# Refining a helical minibinder against a CBS domain-containing protein

The target is a CBS domain-containing protein from Nitrospinaceae, possibly a single domain of it: MFEKLKAIKVSTVMTQPVVCSSADTSARDILEKLNSSGFSGMPICEENIVLGIVSEKDIMQLLLQGKSLSSTFASEFMTRDVITADQNCYMLSVVKSFIDNQILRLPITDQGKLVGIITRHDLLKFILDATPEFSLVP

The starting binder has 75 residues: MSEEERRLVDEYDRRMTEYFRRNIPLLVEAENRGDDEGLNRDAEEILDNLLAMLEELFRELREERERERRRRRRQ

Predicted starting complex, target first:
């Protein structure tokens, strides 16, 4: 496994295409996109530049504050301090980023432009594919 | 990488492989039942445990590199 972490580029593992929204998208519309895609969060972008991340948890907080989802927009509640990785990074760097920053998803860029995302499901799938268990039949 | 670092990597690869082999049946059973919520819960737990093992490995590799630097300075 460790040798594959050093040898495999994130671009071969990442989810493509990535679902994203603009900063002027309402929390309601974002929630609908999350539900239909099955993701618990998504990047907020302008011209493929990542501006922030929103999650179902962020939207839940809006509800607890009594805010209207249809009139609250991503720019008002998105996390702006976004950690990303370049598509030419190796999976070792990705795993370290998930561990060190305790993140649930990692937008992947090519020269600063959003091209994909790594989710926790992508990490588990990578580990499954890297494990000899699937090559051994009892 | 040093001989001791390679031994650490090999040990953690064996531990993660055995953990994974032991826990794959949980994922297969949930998929066979069509229990998507149970599958997601078990997958998240498995991933958390694998990441914790990797974090421990990274810590031990850092400590071994520090020991190697001290040994080289004495020589």
């Amino acid at each position: 496994m460790f040798e594959k972490l050093k040898a495999i580029k994130v671009s071969t593992v990442m989810t493509q295409p990535v679902v994203c929204s603009s900063a002027d998208t309402s929390a309601r519309d974002i929630l609908e996109k999350l539900n239909s895609s099955g993701f618990s969060g998504m990047p907020i972008c302008e011209e493929n530049i990542v501006l922030g991340i929103v999650s179902e948890k962020d939207i839940m907080q809006l509800l607890l504050q009594g805010k209207s989802l249809s009139s609250t927009f991503a720019s008002e509640f998105m996390t702006r301090d976004v950690i990303t990785a370049d598509q030419n990074c190796y999976m070792l760097s990705v795993v370290k980023s998930f561990i060190d920053n305790q993140i649930l998803r990692l937008p992947i860029t090519d020269q600063g432009k959003l091209v994909g995302i790594i989710t926790r499901h992508d990490l588990l799938k990578f580990i499954l594919d890297a494990t000899p268990e699937f090559s051994l039949v009892p | 990488m040093s001989e001791e670092e390679r031994r650490l990597v090999d040990e953690y690869d064996r531990r993660m492989t055995e953990y994974f082999r032991r826990n794959i049946p949980l994922l297969v059973e949930a998929e066979n039942r069509g229990d998507d919520e149970g599958l997601n819960r078990d997958a998240e737990e498995i991933l958390d445990n694998l990441l914790a093992m990797l974090e421990e490995l990274f810590r031990e590799l850092r400590e071994e590199r520090e020991r190697e630097r001290r040994r080289r300075r004495r020589q």

The target site is largely hydrophobic. It includes Met1, Phe2 and Leu5 at the N-terminus, a helical patch from Leu92 to Ile99, and a stretch from Arg120 to Phe134. The binder's first helix meets target Met1, Phe2 and the region from Leu128 to Phe134. Its second helix runs from target Arg120 past Ile99 to Phe2.

All structures here are models, so every effect on binding is a prediction rather than a measurement. Each design changes the binder and is compared with the baseline, the best design so far.

## Leu50Val

Leu50, on the second helix, only grazes target Ile127. Shortening it to valine is predicted to stabilize the complex. Val50 rests against Ile127, perhaps because its compact branch fits this spot more closely. This design becomes the baseline.

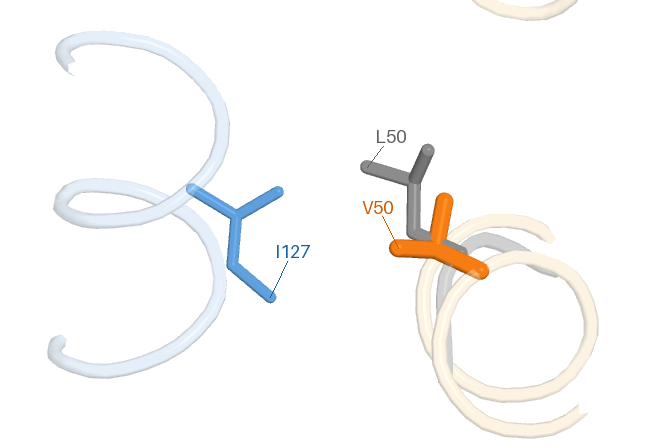
Leu50Val beside target Ile127, with the old side chain gray, the new one orange and target residues blue. These views use one predicted model apiece and draw its polar contacts as dashes; the description keeps to bonds found in a majority of the models.

## Leu57Met

Leu57, farther along that helix, lies against target Phe2. With methionine here, the score is essentially unchanged. Met57 keeps the contact, suggesting that either greasy side chain can cover the ring. Leucine stays.

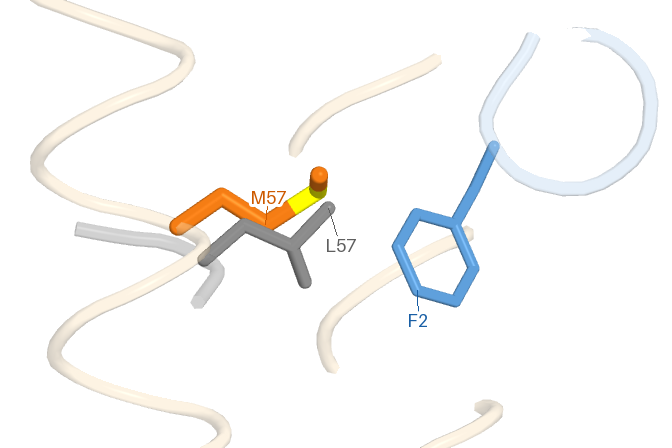
Leu57Met next to target Phe2.

## Asp13Phe

In the baseline, Asp13 on the first helix only brushes target Met1 and Phe2. Phenylalanine in its place is predicted to destabilize the complex severely. The ring meets both residues, but binder Leu54 loses target Met1 and binder Phe58 loses target Phe2. Its bulk may displace the target's N-terminus from the second helix, and the change is dropped.

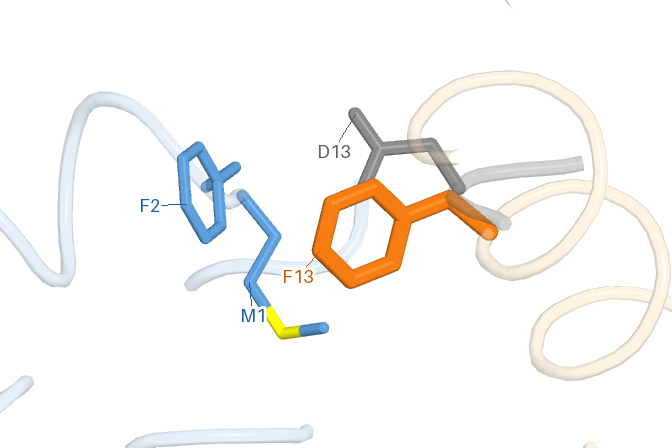
Asp13Phe with target Met1 and Phe2.

## Ile24Val

Ile24, on the first helix, contacts target Phe134. The valine design is superior by the score and becomes the baseline. Val24 touches the same ring with one carbon fewer. It may fit more comfortably, though the contacts alone do not explain the gain.

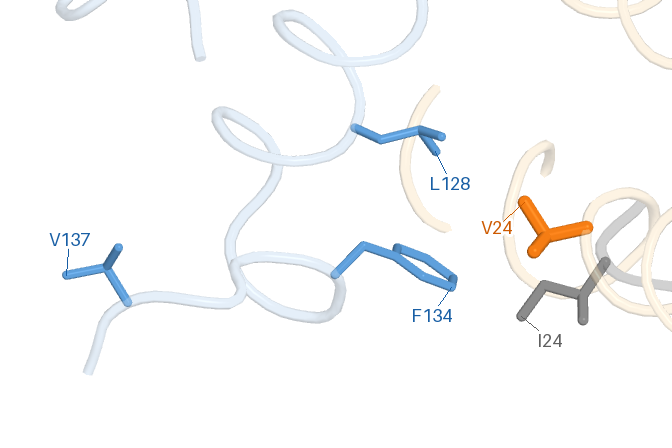
Ile24Val near target Leu128, Phe134 and Val137.

## Val9Asn

Val9, early in the first helix, leans on target Phe2. Substituting asparagine makes little predicted difference. Asn9 hydrogen-bonds to the Phe2 backbone, and binder Asp13 gains a bond to the target Met1 backbone, while a few second-helix contacts rearrange. The polar gains may simply offset the lost hydrophobic contact. Valine is retained.

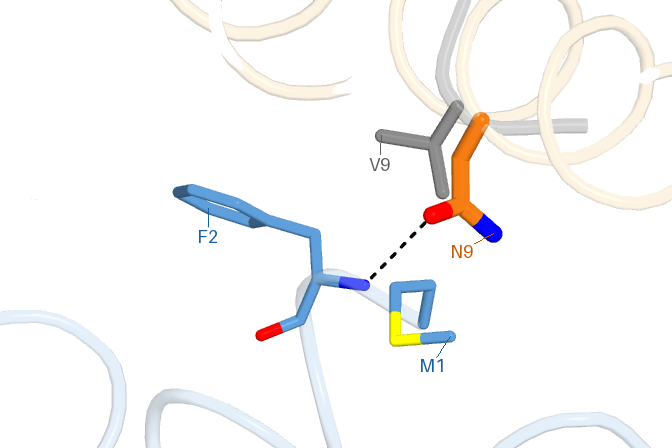
Val9Asn beside target Met1 and Phe2.

## Leu61Pro

Leu61, on the second helix, also covers target Phe2. Changing it to proline gives a design that is far inferior by the score. Pro61 makes no lasting target contact, and the binder shifts its position. Proline lacks the backbone NH needed for helical hydrogen bonding, so helix distortion probably adds to the lost contact. The baseline stands.

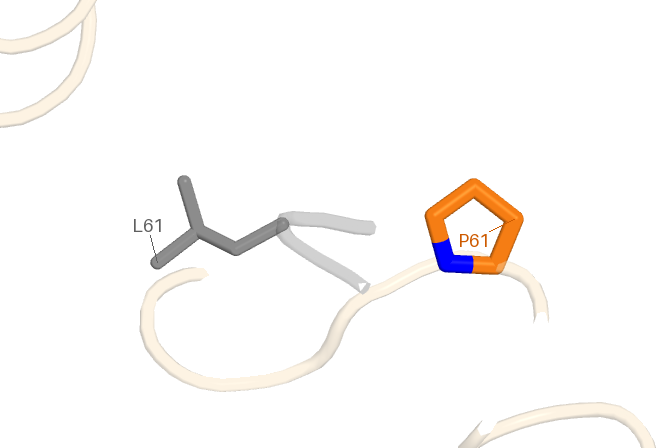
Leu61Pro, with the old binder overlaid on the new pose and no target residue near enough to draw.

## Met16His and Leu47Met

Met16 on the first helix touches target Met1, while Leu47 on the second sits against target Arg120, Leu123 and Leu124. Replacing them with histidine and methionine, respectively, is predicted to destabilize the complex greatly.

His16 keeps the Met1 contact and hydrogen-bonds to target Thr131, and Met47 additionally reaches target Ile127. These extra contacts do not account for the loss. A polar ring in greasy surroundings or a poorer fit at position 47 could be responsible, but the effects cannot be separated. Neither change is kept.

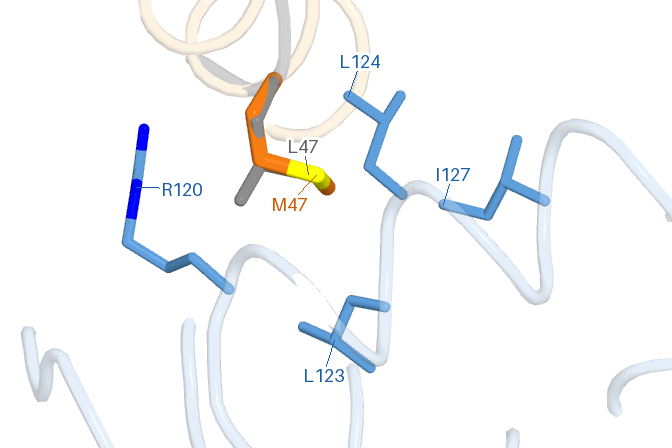
Leu47Met among target Arg120, Leu123, Leu124 and Ile127.

## Phe20Met and Glu44Asp

Phe20, on the first helix, nestles among target Ile127, Leu128, Thr131 and Phe134. Glu44, on the second, forms a salt bridge and a backbone hydrogen bond with target Arg120. Together, methionine at 20 and aspartate at 44 are predicted to stabilize the complex.

Both keep their predecessors' contacts. Elsewhere, binder Val24 reaches target Leu128, and binder Asp13 touches target Met1 and bonds to the Phe2 backbone. Binder Leu47 and Leu54 lose target Leu124 and Met1, respectively. A flexible methionine or a shorter acid may let the helices settle better, but neither can be credited alone. Both enter the baseline.

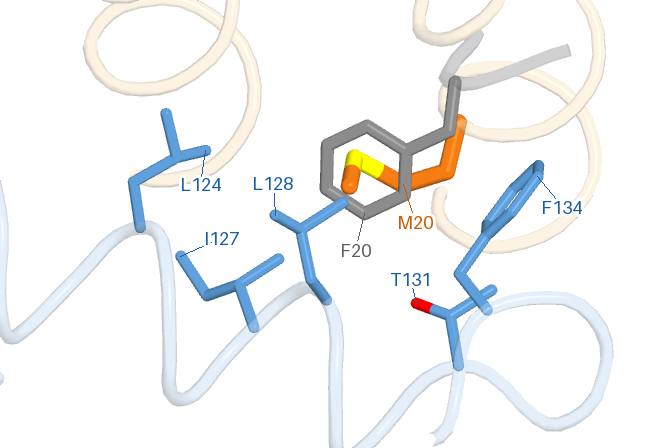
Phe20Met among target Leu124, Ile127, Leu128, Thr131 and Phe134.

## Val9Asn with Met20 and Asp44 in place

Val9 still rests on target Phe2 when asparagine is tried in this background. Again the score hardly moves. Asn9 bonds to the Phe2 backbone, binder Asp13 switches its bond to the target Met1 backbone, and binder Met20 and Val24 lose target Leu128. Position 9 appears to accept either kind of interaction, and valine remains.

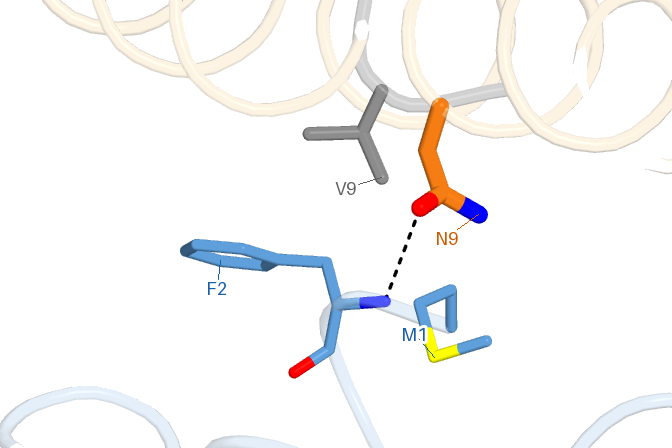
Val9Asn in the updated binder, beside target Met1 and Phe2.

## Arg21Met and Ile46Phe

Arg21 on the first helix forms a salt bridge with target Glu133, and Ile46 on the second just skims target Leu124. The design with methionine at 21 and phenylalanine at 46 is inferior by the score.

Met21 touches target Glu133 and Phe134 but cannot form a salt bridge. Phe46 meets target Leu124 and Leu128, and binder Asp13 loses target Met1. The missing charge pair, crowding by the ring, or both may outweigh the added hydrophobic contact. The pair is set aside.

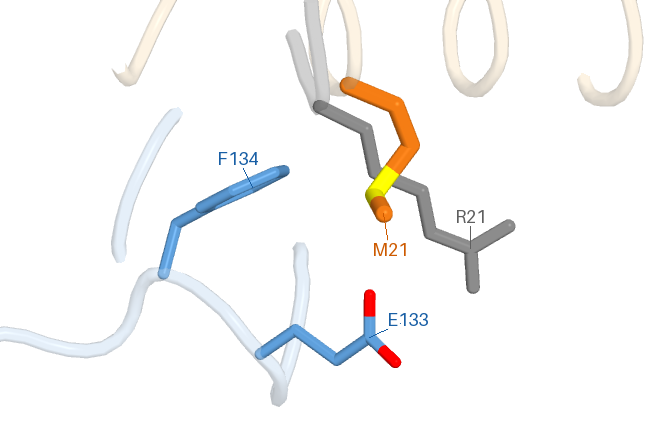
Arg21Met facing target Glu133 and Phe134.

## Glu55Ala

Glu55, on the second helix, lies against target Ile99. Trimming it to alanine leaves predicted stability about level. Ala55 still touches Ile99, which suggests that the contact needs only the base of the side chain. The baseline keeps glutamate.

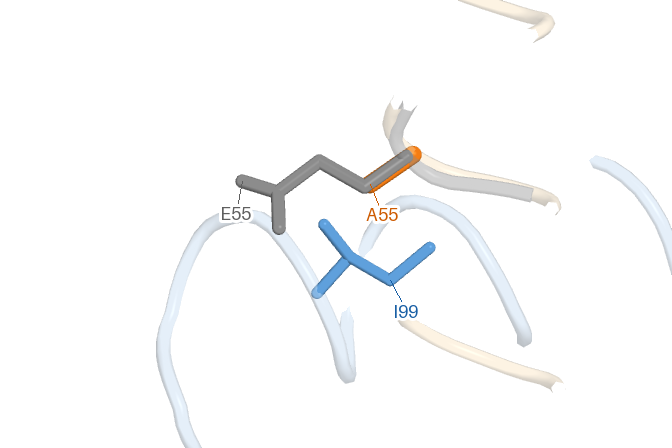
Glu55Ala beside target Ile99.

## Val50Leu

Val50 now contacts target Met1 as well as Ile127. Restoring the original leucine gives a comparable score. Leu50 keeps only Ile127, and binder Asp13 and Val24 lose some contacts, while binder Leu47 regains target Leu124. Valine stays, but its earlier advantage seems to depend on the surrounding residues.

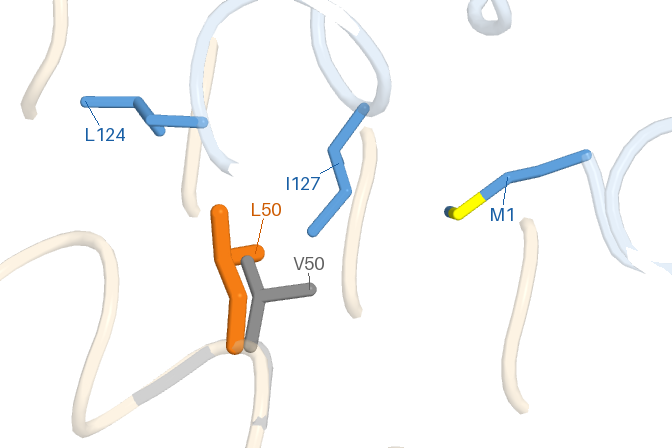
Val50Leu near target Met1, Leu124 and Ile127.

## Asp13Pro

Asp13 now touches target Met1 and hydrogen-bonds to the backbone of target Phe2. A large destabilization is predicted when proline replaces it. Pro13 has no stable target contact, and several other contacts rearrange along both helices. Proline probably strains the first helix as well as removing the hydrogen bond. Aspartate is retained.

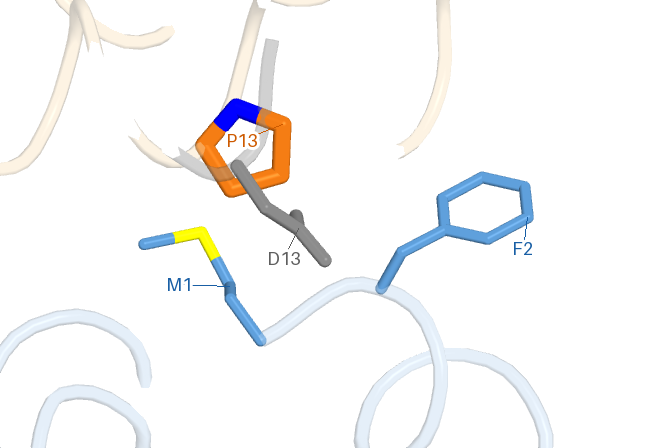
Asp13Pro with target Met1 and Phe2.

## Glu31Arg

Glu31, on the first helix, has no persistent contact with the target. Reversing its charge with arginine is roughly neutral by the score. Arg31 does not engage the target either, which likely explains the indifference. The change is not adopted.

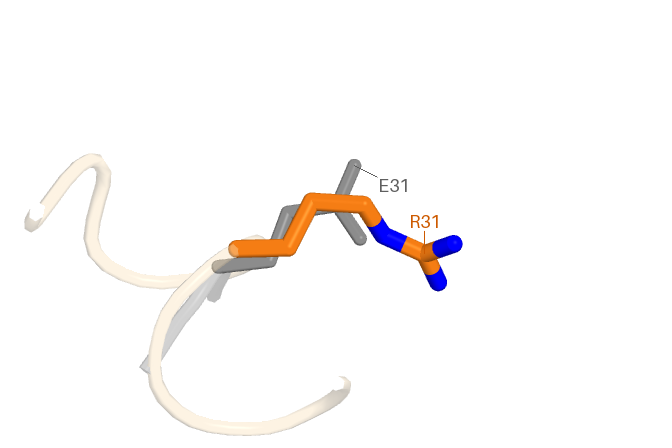
Glu31Arg, with no target residue close enough to show.

## Leu47Phe

In the current baseline, Leu47 sits against target Arg120 and Leu123. Enlarging it to phenylalanine is predicted to destabilize the complex sharply. Phe47 also reaches target Leu124, but binder Asp13 loses target Met1 and Phe2, and binder Val24 loses target Leu128. The ring may wedge the partners apart, although similar contact losses accompany the neutral Val50Leu change. Leucine stays.

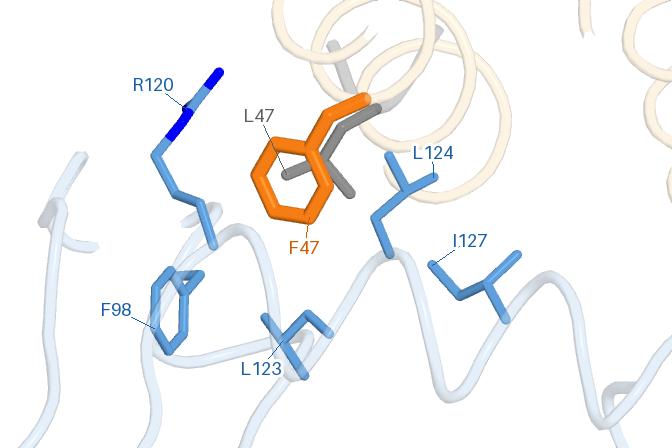
Leu47Phe among target Phe98, Arg120, Leu123, Leu124 and Ile127.

## Leu51Val

Leu51, on the second helix, presses against target Ile99. With valine here, the design is far inferior by the score. Val51 still touches Ile99, and the only contact lost is between binder Asp13 and target Met1, which hardly explains so large an effect. The shorter side chain may leave a cavity, and valine is less suited to helices. The change is discarded.

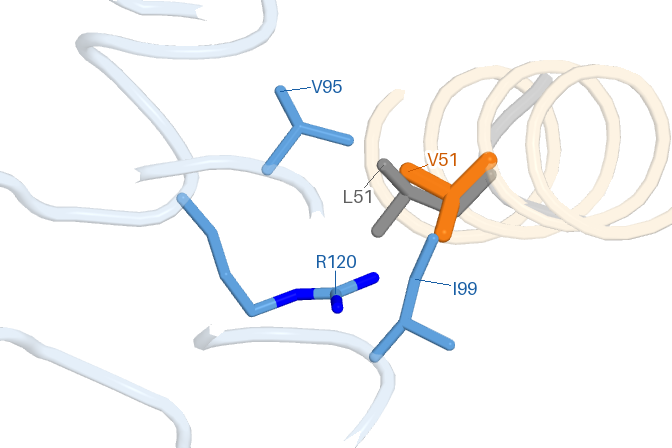
Leu51Val near target Val95, Ile99 and Arg120.

## The final design

The best design carries Phe20Met, Ile24Val, Glu44Asp and Leu50Val. It is far superior to the starting binder by the score, and its interface is predicted with confidence.

Final sequence: MSEEERRLVDEYDRRMTEYMRRNVPLLVEAENRGDDEGLNRDADEILDNVLAMLEELFRELREERERERRRRRRQ

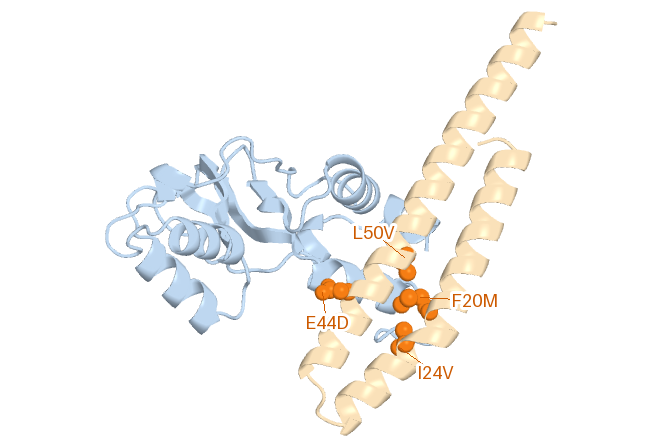
The final complex, with the target pale blue, the binder pale orange and the side chains that differ from the start as orange spheres.

## What this target wants

The predictions favor well-fitted hydrophobic side chains on two intact helices. On the binder's second helix, they favor leucine at 47 against target Arg120 and Leu123, at 51 against Ile99, and at 61 against Phe2. Binder Leu54 contacts target Leu5, and binder Phe58 covers target Leu92, Val95, Lys96 and Ile99, though neither is varied here. On the first helix, Met16 meets target Met1, while Met20 and the compact Val24 cover target Leu128 and Phe134.

The favored design also has complementary polar groups. Binder Asp44 and Asp48 pair with target Arg120, binder Arg21 pairs with target Glu133, and binder Asp13 bonds to the target's N-terminal backbone. Binder positions 9, 31, 55 and 57 tolerate the alternatives tried, and valine at 50 helps in only one of two backgrounds.

The predictions argue against proline at 13 or 61, phenylalanine at 13 or 47, and shortening Leu51 to valine. Several designs add contacts yet lose predicted stability, so fit appears to matter more than touching as much of the target as possible.